# Recognition of endoribonuclease YbeY by a minibinder

Target, YbeY: MSVDVTNETQWVIDPKVFSDLGIWVLDQMRVSTQSDLTIMFVDPDPIAELHMRWMNLEGPTDVMSFPMDELRPGDGKTVMEGVLGDIVICPWVAAQQAAAAGHSTMQEMLLLTIHGILHLLGYDHVTPEQERQMFGLQRQLLLTFFALRHDANVQATLPAGTPDALALYDAAHGAGRDLDSK

Starting binder: MSSYYDMYGQLKRYFKVTLTNEEGKERAAFISTPGEEPNEAVMEAMLEPIVKKYNLEDWKRELKEL

The predicted pose of the binder on its target:
């Protein structure tokens, strides 16, 4: 498998969901699925985590991406191959963010994974135009991934409370608005 | 200007940490946070597997908001 998923946490995480997501995103971006990508789930130092909760410290990090090669998406008949790099995700931070927003930790971690992959492929969001491109692409990739896995098997592998891809898509495009219309 | 709302309406901020060795070679990691600057201890904990894998432990860190 080109996508390696490592869980260094006590969270119950199905690595196949994330490796499938990684492989699918690479394919959509015209990057060979033989390319190397590592997704790591880590906890912060338990002492630091406890201090964050106890002292109400701010500044948690939910995702970090570290590119290796300077891969870019392929085009028409060009498929890129190489070493993308590493993505590090903190499930504890993702769970706090998901709870505050009223959606599942799994939904948050899937979005963070896609975000990390796009950074490894050279996407950035420094300007408004880059932001629209990158975040629009993230949303499309996530919603399409849910749609492709919208059968009984996909629902059985997601945490309780995760909306199906159609519900998420409708929320994003209801009445002709996108998620940026709050 | 550095704060963004994701597709779920969550406030996010994005940073680049540049790691530099004594010869001036650079590597970069890209960081997402829920609305605040990264806490140094949390950032270092998440960097740890990366810096160990690529032998970057002693490289200087410099943080910049995107």
């Amino acid at each position: 498998m080109s996508v390696d998923v490592t869980n260094e946490t006590q969270w119950v995480i199905d690595p196949k969901v994330f490796s499938d997501l990684g492989i699918w995103v690479l394919d959509q971006m015209r990057v060979s699925t033989q390319s190397d990508l590592t997704i790591m789930f880590v906890d912060p130092d338990p002492i630091a985590e406890l201090h964050m909760r106890w002292m109400n410290l701010e500044g948690p990090t939910d995702v970090m991406s570290f590119p290796m090669d300077e891969l870019r998406p392929g085009d028409g008949k060009t498929v890129m191959e190489g070493v993308l790099g590493d993505i590090v995700i903190c499930p504890w931070v993702a769970a706090q963010q998901a709870a505050a927003a009223g959606h599942s930790t799994m939904q948050e971690m899937l979005l963070l994974t896609i975000h990390g992959i796009l950074h490894l492929l050279g996407y950035d969001h420094v300007t408004p135009e880059q932001e629209r491109q990158m975040f629009g692409l993230q949303r499309q990739l996530l919603l399409t991934f849910f749609a492709l896995r919208h059968d009984a098997n996909v629902q059985a592998t997601l945490p309780a409370g995760t909306p199906d891809a159609l519900a998420l898509y409708d929320a994003a495009h209801g009445a002709g608005r996108d998620l940026d219309s709050k | 200007m550095s704060s963004y709302y994701d597709m779920y309406g969550q406030l996010k901020r994005y940073f680049k940490v540049t790691l530099t060795n004594e010869e001036g070679k650079e590597r970069a990691a890209f960081i997402s946070t829920p609305g605040e600057e990264p806490n140094e201890a949390v950032m270092e904990a998440m960097l740890e597997p990366i810096v160990k894998k690529y032998n970057l432990e002693d490289w200087k860190r410099e943080l910049k908001e995107l």

The site on YbeY included an exposed strand edge (Asp62 to Pro67), the loop before it, and a nonpolar patch around Met64, Phe66 and Val88. Helices bearing Leu111, His115, His119 and Phe135 lay alongside. The binder paired its third strand with that edge and laid its helix over the patch.

All structures and all changes in binding were computed, not measured. Each variant was made from the best design so far, the incumbent, and compared with it.

## Y14R/E37K

The predicted outcome for Y14R/E37K was a large gain of affinity. Binder Tyr14 had rested against target His115, His125 and Phe135; arginine kept His125 and formed a salt bridge with Asp124. Binder Lys37 paired with target Glu58 and made a backbone hydrogen bond to Gly59, which glutamate had only grazed. Charge complementarity plausibly helped, although the pose also shifted. Both substitutions were carried forward.

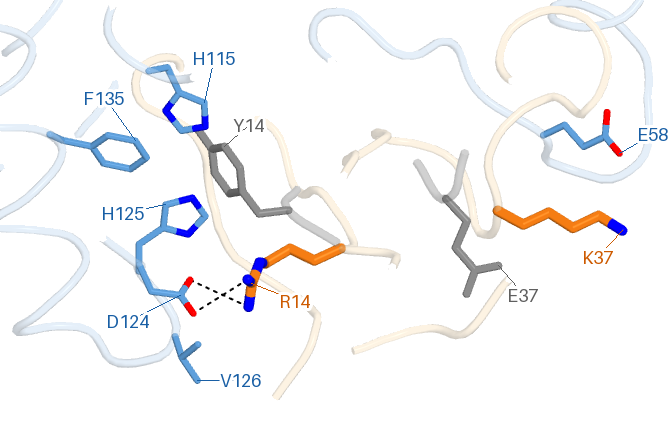
Y14R/E37K near target Glu58, Asp124 and His125, with old side chains gray, new ones orange and target residues blue. These views use one predicted model apiece and draw its polar contacts as dashes; the text counts only contacts that most of the models share.

## I31M/N39L/A41V/I50Y

The takeaway for I31M/N39L/A41V/I50Y was that modelled binding deteriorated sharply. Binder Leu39 lost asparagine's hydrogen bonds to target Glu58 and Gly59, and binder Tyr50 gave up isoleucine's contacts with target Met64 and Val88. Either loss could have outweighed binder Val41's closer contact with target Ala48. Binder Met31 kept its predecessor's partners.

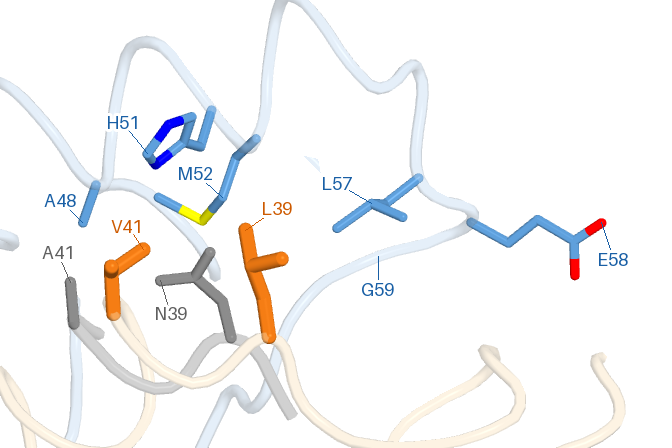
N39L and A41V beside target Ala48, His51, Leu57, Glu58 and Gly59.

## D6S/K12Y/P34Q

With D6S/K12Y/P34Q engineered in, the binder was predicted to be a far looser partner. It could not be placed reliably. Binder Lys12 had formed a salt bridge with target Asp62, which tyrosine cannot do, and binder Pro34 had leaned on target Pro60. Binder Asp6 had been peripheral, making the other substitutions likelier causes.

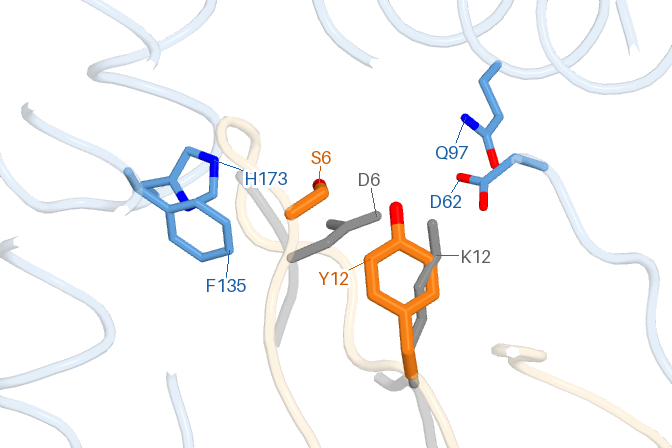
K12Y and D6S laid onto the earlier pose, near target Asp62, Gln97 and Phe135.

## R14G/R27L/S32E/L56V

The expected affinity of R14G/R27L/S32E/L56V sank far below the incumbent's. No dependable complex emerged. Losing the binder's arginines removed side chains that had bonded to target Asp124 and the Pro67 backbone. Binder Glu32 may also have crowded the target strand, while Val56 shortened a side chain that had reached target Phe66.

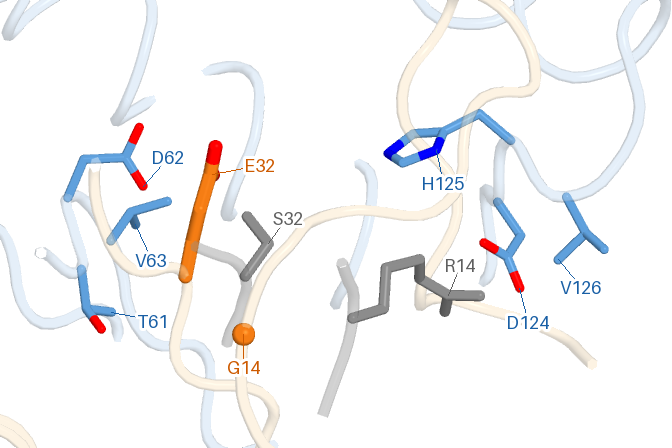
S32E and R14G laid onto the earlier pose, near target Asp62, Val63 and Asp124.

## D6T/M7Q

Predicted binding after D6T/M7Q was on par with the incumbent's. Binder Thr6, like aspartate, merely brushed target Phe135, while Gln7 lost methionine's contact with target Leu111. That contact appeared dispensable here, but the variant was not adopted.

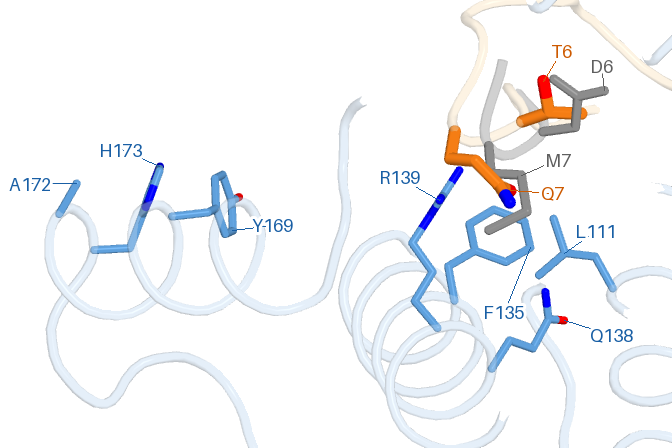
M7Q and D6T near target Leu111, Phe135 and Gln138.

## G9H/A41M

For G9H/A41M, the computed outcome was a large loss of affinity. Neither position held the target firmly before or after, so direct contacts did not explain it. The pose shifted, and binder Tyr4 left target His125 and Phe135. Glycine may have permitted a backbone shape that histidine disfavored.

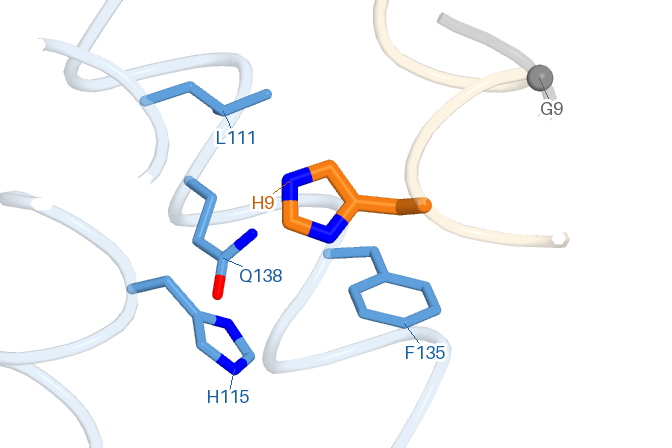
G9H, with the old binder laid onto the new pose, near target Leu111, His115 and Phe135.

## M1R/S32D/V42S

With M1R/S32D/V42S, modelled binding improved. Binder Ser32 had only skimmed the target strand; aspartate made backbone hydrogen bonds to Asp62 and Val63 and bonded to His115. Binder Ser42 traded valine's nonpolar contacts for a hydrogen bond to target Glu49, and Arg1 stayed peripheral. Better strand pairing was a plausible, unisolated cause. This variant became the incumbent.

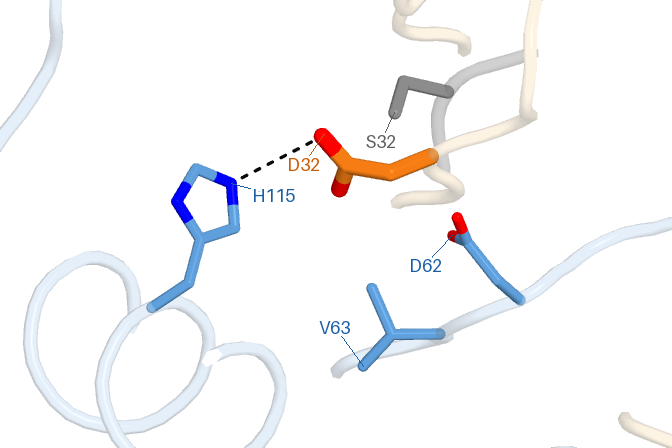
S32D beside target Asp62, Val63 and His115.

## R1K/Y8I/A45M/Y54D

Introducing R1K/Y8I/A45M/Y54D was expected to make the binder a much looser partner. Its placement became uncertain. Binder Tyr8 had touched target Ala101, His103 and Leu111, while Tyr54 had covered target Phe66 and Met68 and bonded to Asp86. Both rings disappeared, and an aspartate at 54 would probably repel Asp86.

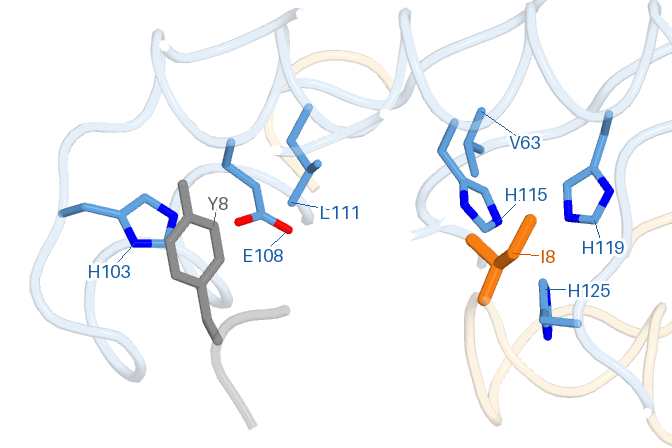
Y8I laid onto the earlier pose, near target His103, Glu108 and Leu111.

## I31W/E36S/S42N/K53T

The predicted affinity of I31W/E36S/S42N/K53T fell well below the incumbent's, with no trustworthy pose. Tryptophan may have been too bulky where binder Ile31 met target Thr61 and Met64. Threonine could not replace binder Lys53's salt bridge to target Asp86. The other substitutions altered residues contacting target Gly59 and Glu49.

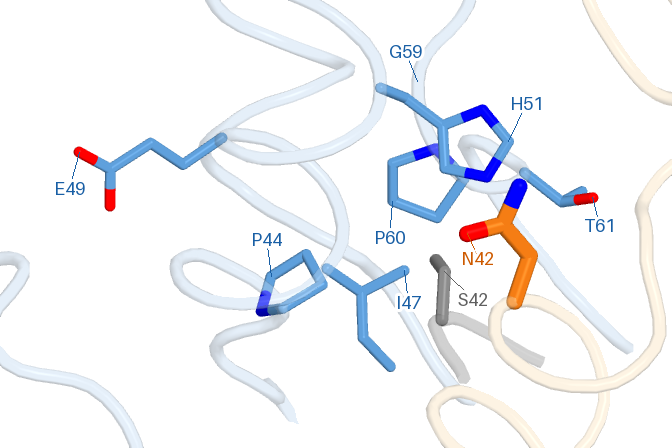
S42N near target Pro44, Glu49 and Gly59.

## Q10E/I31R/L47M

Computed binding after Q10E/I31R/L47M was far worse than the incumbent's. The complex was again unresolved. Arginine brought charge to binder position 31, which, like Leu47, had lain against nonpolar target Met64. Glutamate also lacked the amide donor of binder Gln10, which had bonded to the target's Gln97 backbone.

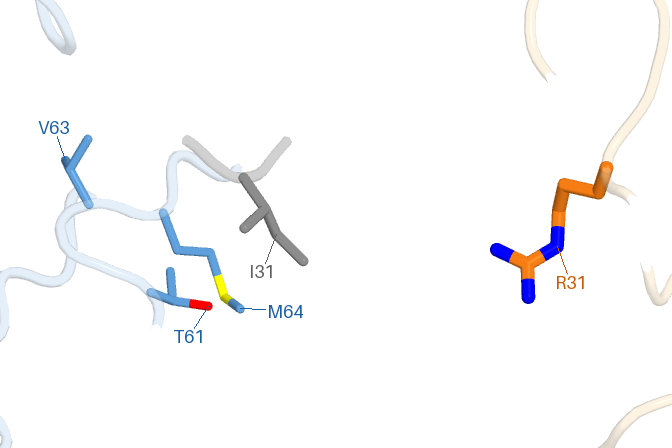
I31R laid onto the earlier pose, beside target Thr61, Val63 and Met64.

## A28P/I31L

The predicted outcome for A28P/I31L was essentially unchanged affinity. Binder Leu31 kept isoleucine's contacts with target Thr61 and Met64, and Pro28 remained at the fringe of target Phe66 and Pro67. A similarly sized aliphatic residue thus seemed acceptable at 31. The incumbent stayed.

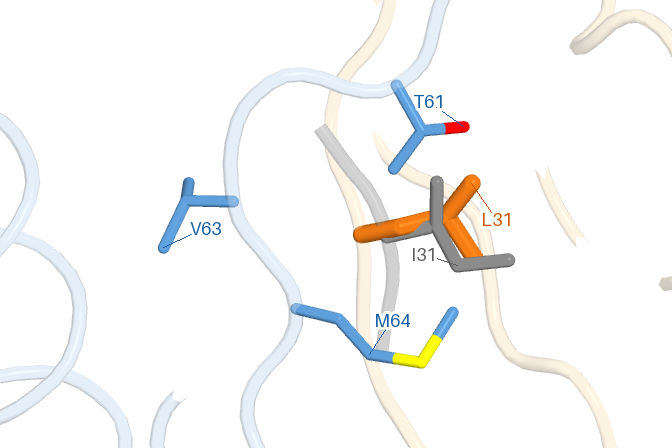
I31L beside target Thr61, Val63 and Met64.

## R1Q/M7N/R14S

Under R1Q/M7N/R14S, modelled binding deteriorated. Binder Arg14 had by then settled against target His119 with a hydrogen bond; serine bonded to His125 instead. Binder Asn7 kept target Leu111, lost Arg139, and bonded to Gln138 and the Phe135 backbone. Since a polar residue at 7 had been tolerated earlier, losing Arg14 was the likelier cause.

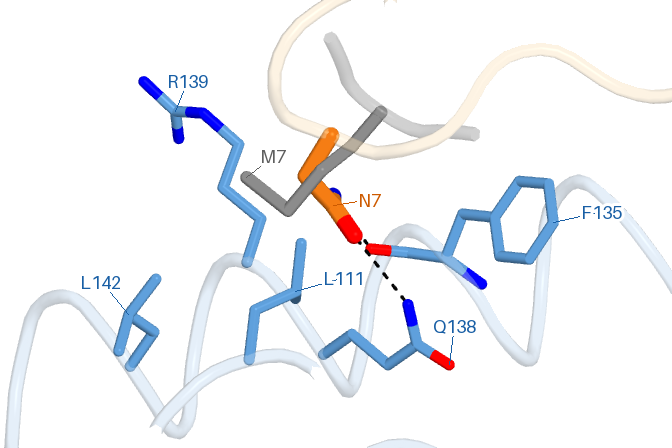
M7N near target Leu111, Phe135, Gln138 and Arg139.

## Y4H/M46I

Building in Y4H/M46I gave the target a far looser predicted partner. Binder His4 retained target His125 but lost tyrosine's contacts with His115 and Phe135. Binder Ile46 stayed near target Met64 and Val88 but lost methionine's contacts with Val42, Pro44, Ile89 and Cys90. Both replacements apparently lacked reach.

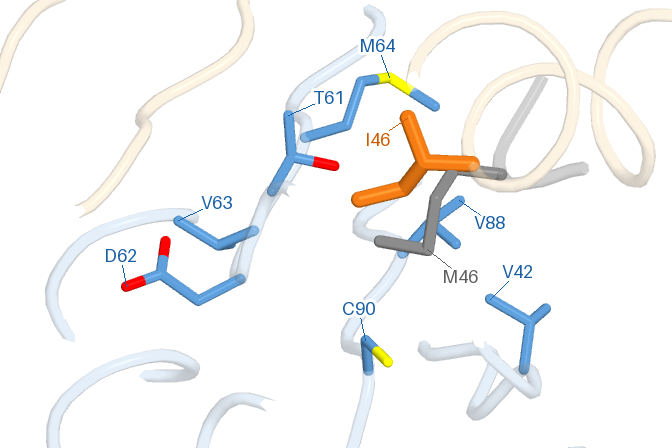
M46I among target Val42, Met64, Val88 and Cys90.

## D6N/K12R/F30Y/A45L

The expected affinity of D6N/K12R/F30Y/A45L rose above the incumbent's. Binder Leu45 spread across target Val42, Asp43 and Pro44, where alanine had met only Pro44. Binder Asn6 removed a negative charge near target Glu108. Binder Arg12 kept the salt bridge to target Asp62 but not Glu108, and Tyr30 preserved backbone pairing with target Ser65. Added burial and reduced repulsion may both have contributed. All were carried forward.

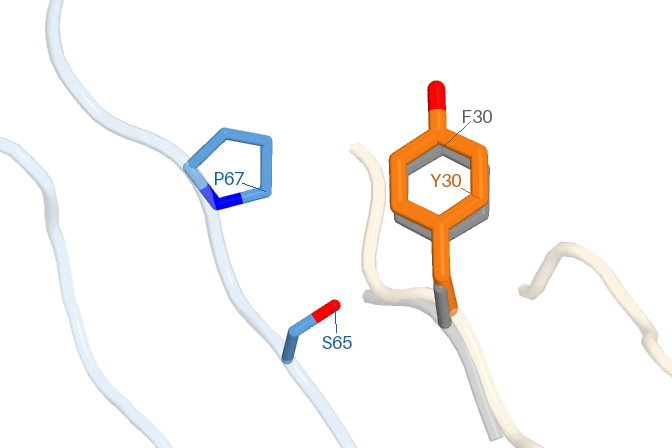
F30Y beside target Ser65 and Pro67.

## Y4R/L11H

Predicted binding after Y4R/L11H was worse than the incumbent's. Binder Arg4 made no lasting contact, whereas tyrosine had bonded to target His115 and lain against His125 and Phe135. Binder position 11 stayed clear of the target. As with Y4H, loss of the tyrosine was a plausible cause.

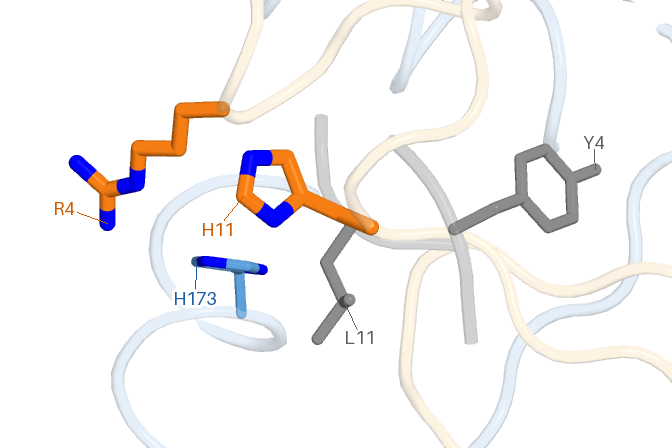
Y4R and L11H, with the old binder laid onto the new pose, and target His173.

## R13L/R14D/L19Q

The computed outcome for R13L/R14D/L19Q was a large loss of affinity, and no credible pose was found. Binder Asp14 replaced the arginine bonded to target His119 and would have placed negative charge near Asp124. Binder Arg13 and Leu19 had made little or no contact, though changing them could have disturbed the fold.

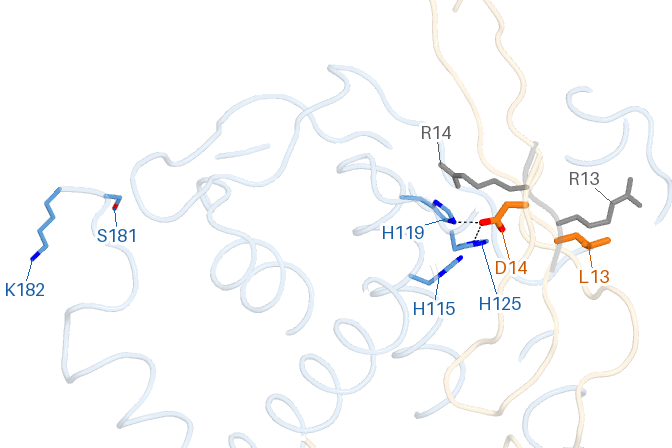
R14D and R13L near target His115, His119 and His125.

## What YbeY wanted from a binder

The best design combined Y14R/E37K, M1R/S32D/V42S and D6N/K12R/F30Y/A45L. Its predicted binding far exceeded that of the start, and its modelled interface was well defined.

Final binder: RSSYYNMYGQLRRRFKVTLTNEEGKERAAYIDTPGEKPNEASMELMLEPIVKKYNLEDWKRELKEL

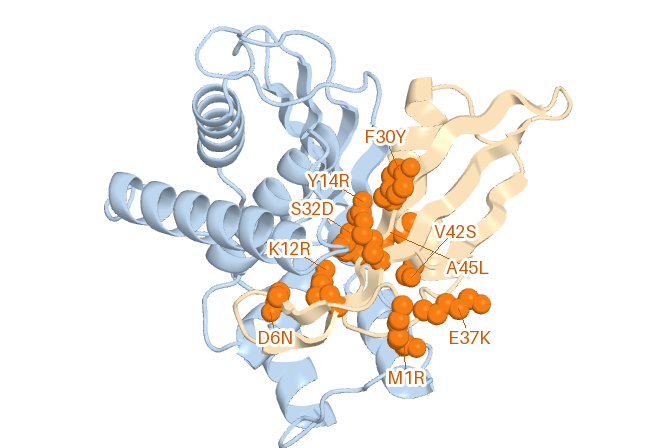
The final complex, with the target pale blue, the binder pale orange and side chains changed from the start as orange spheres.

Because substitutions came in groups, individual preferences remained inferences. The predictions favored a strand paired with target Val63 and Ser65 through binder Asp32 and Tyr30, with isoleucine or leucine at 31. Over the target's nonpolar patch they favored long, flexible Met46, aliphatic Leu45, Leu47 and Ile50, and aromatic Tyr54 on the binder.

Around that core, they favored positive binder side chains at 12 and 53 for target Asp62 and Asp86, and arginine at 14 near target His119 and Asp124. Binder Tyr4 and Tyr8 suited the target's helices, and Asn39 its Glu58–Gly59 loop. Lys37 accompanied the large predicted gain but made no steady contact in the final model.

The predictions argued against bulk or charge at binder position 31, acids at 14 or 54, shortening the side chains at 4, 14 or 46, and replacing Gly9 and Ala41 together with larger residues.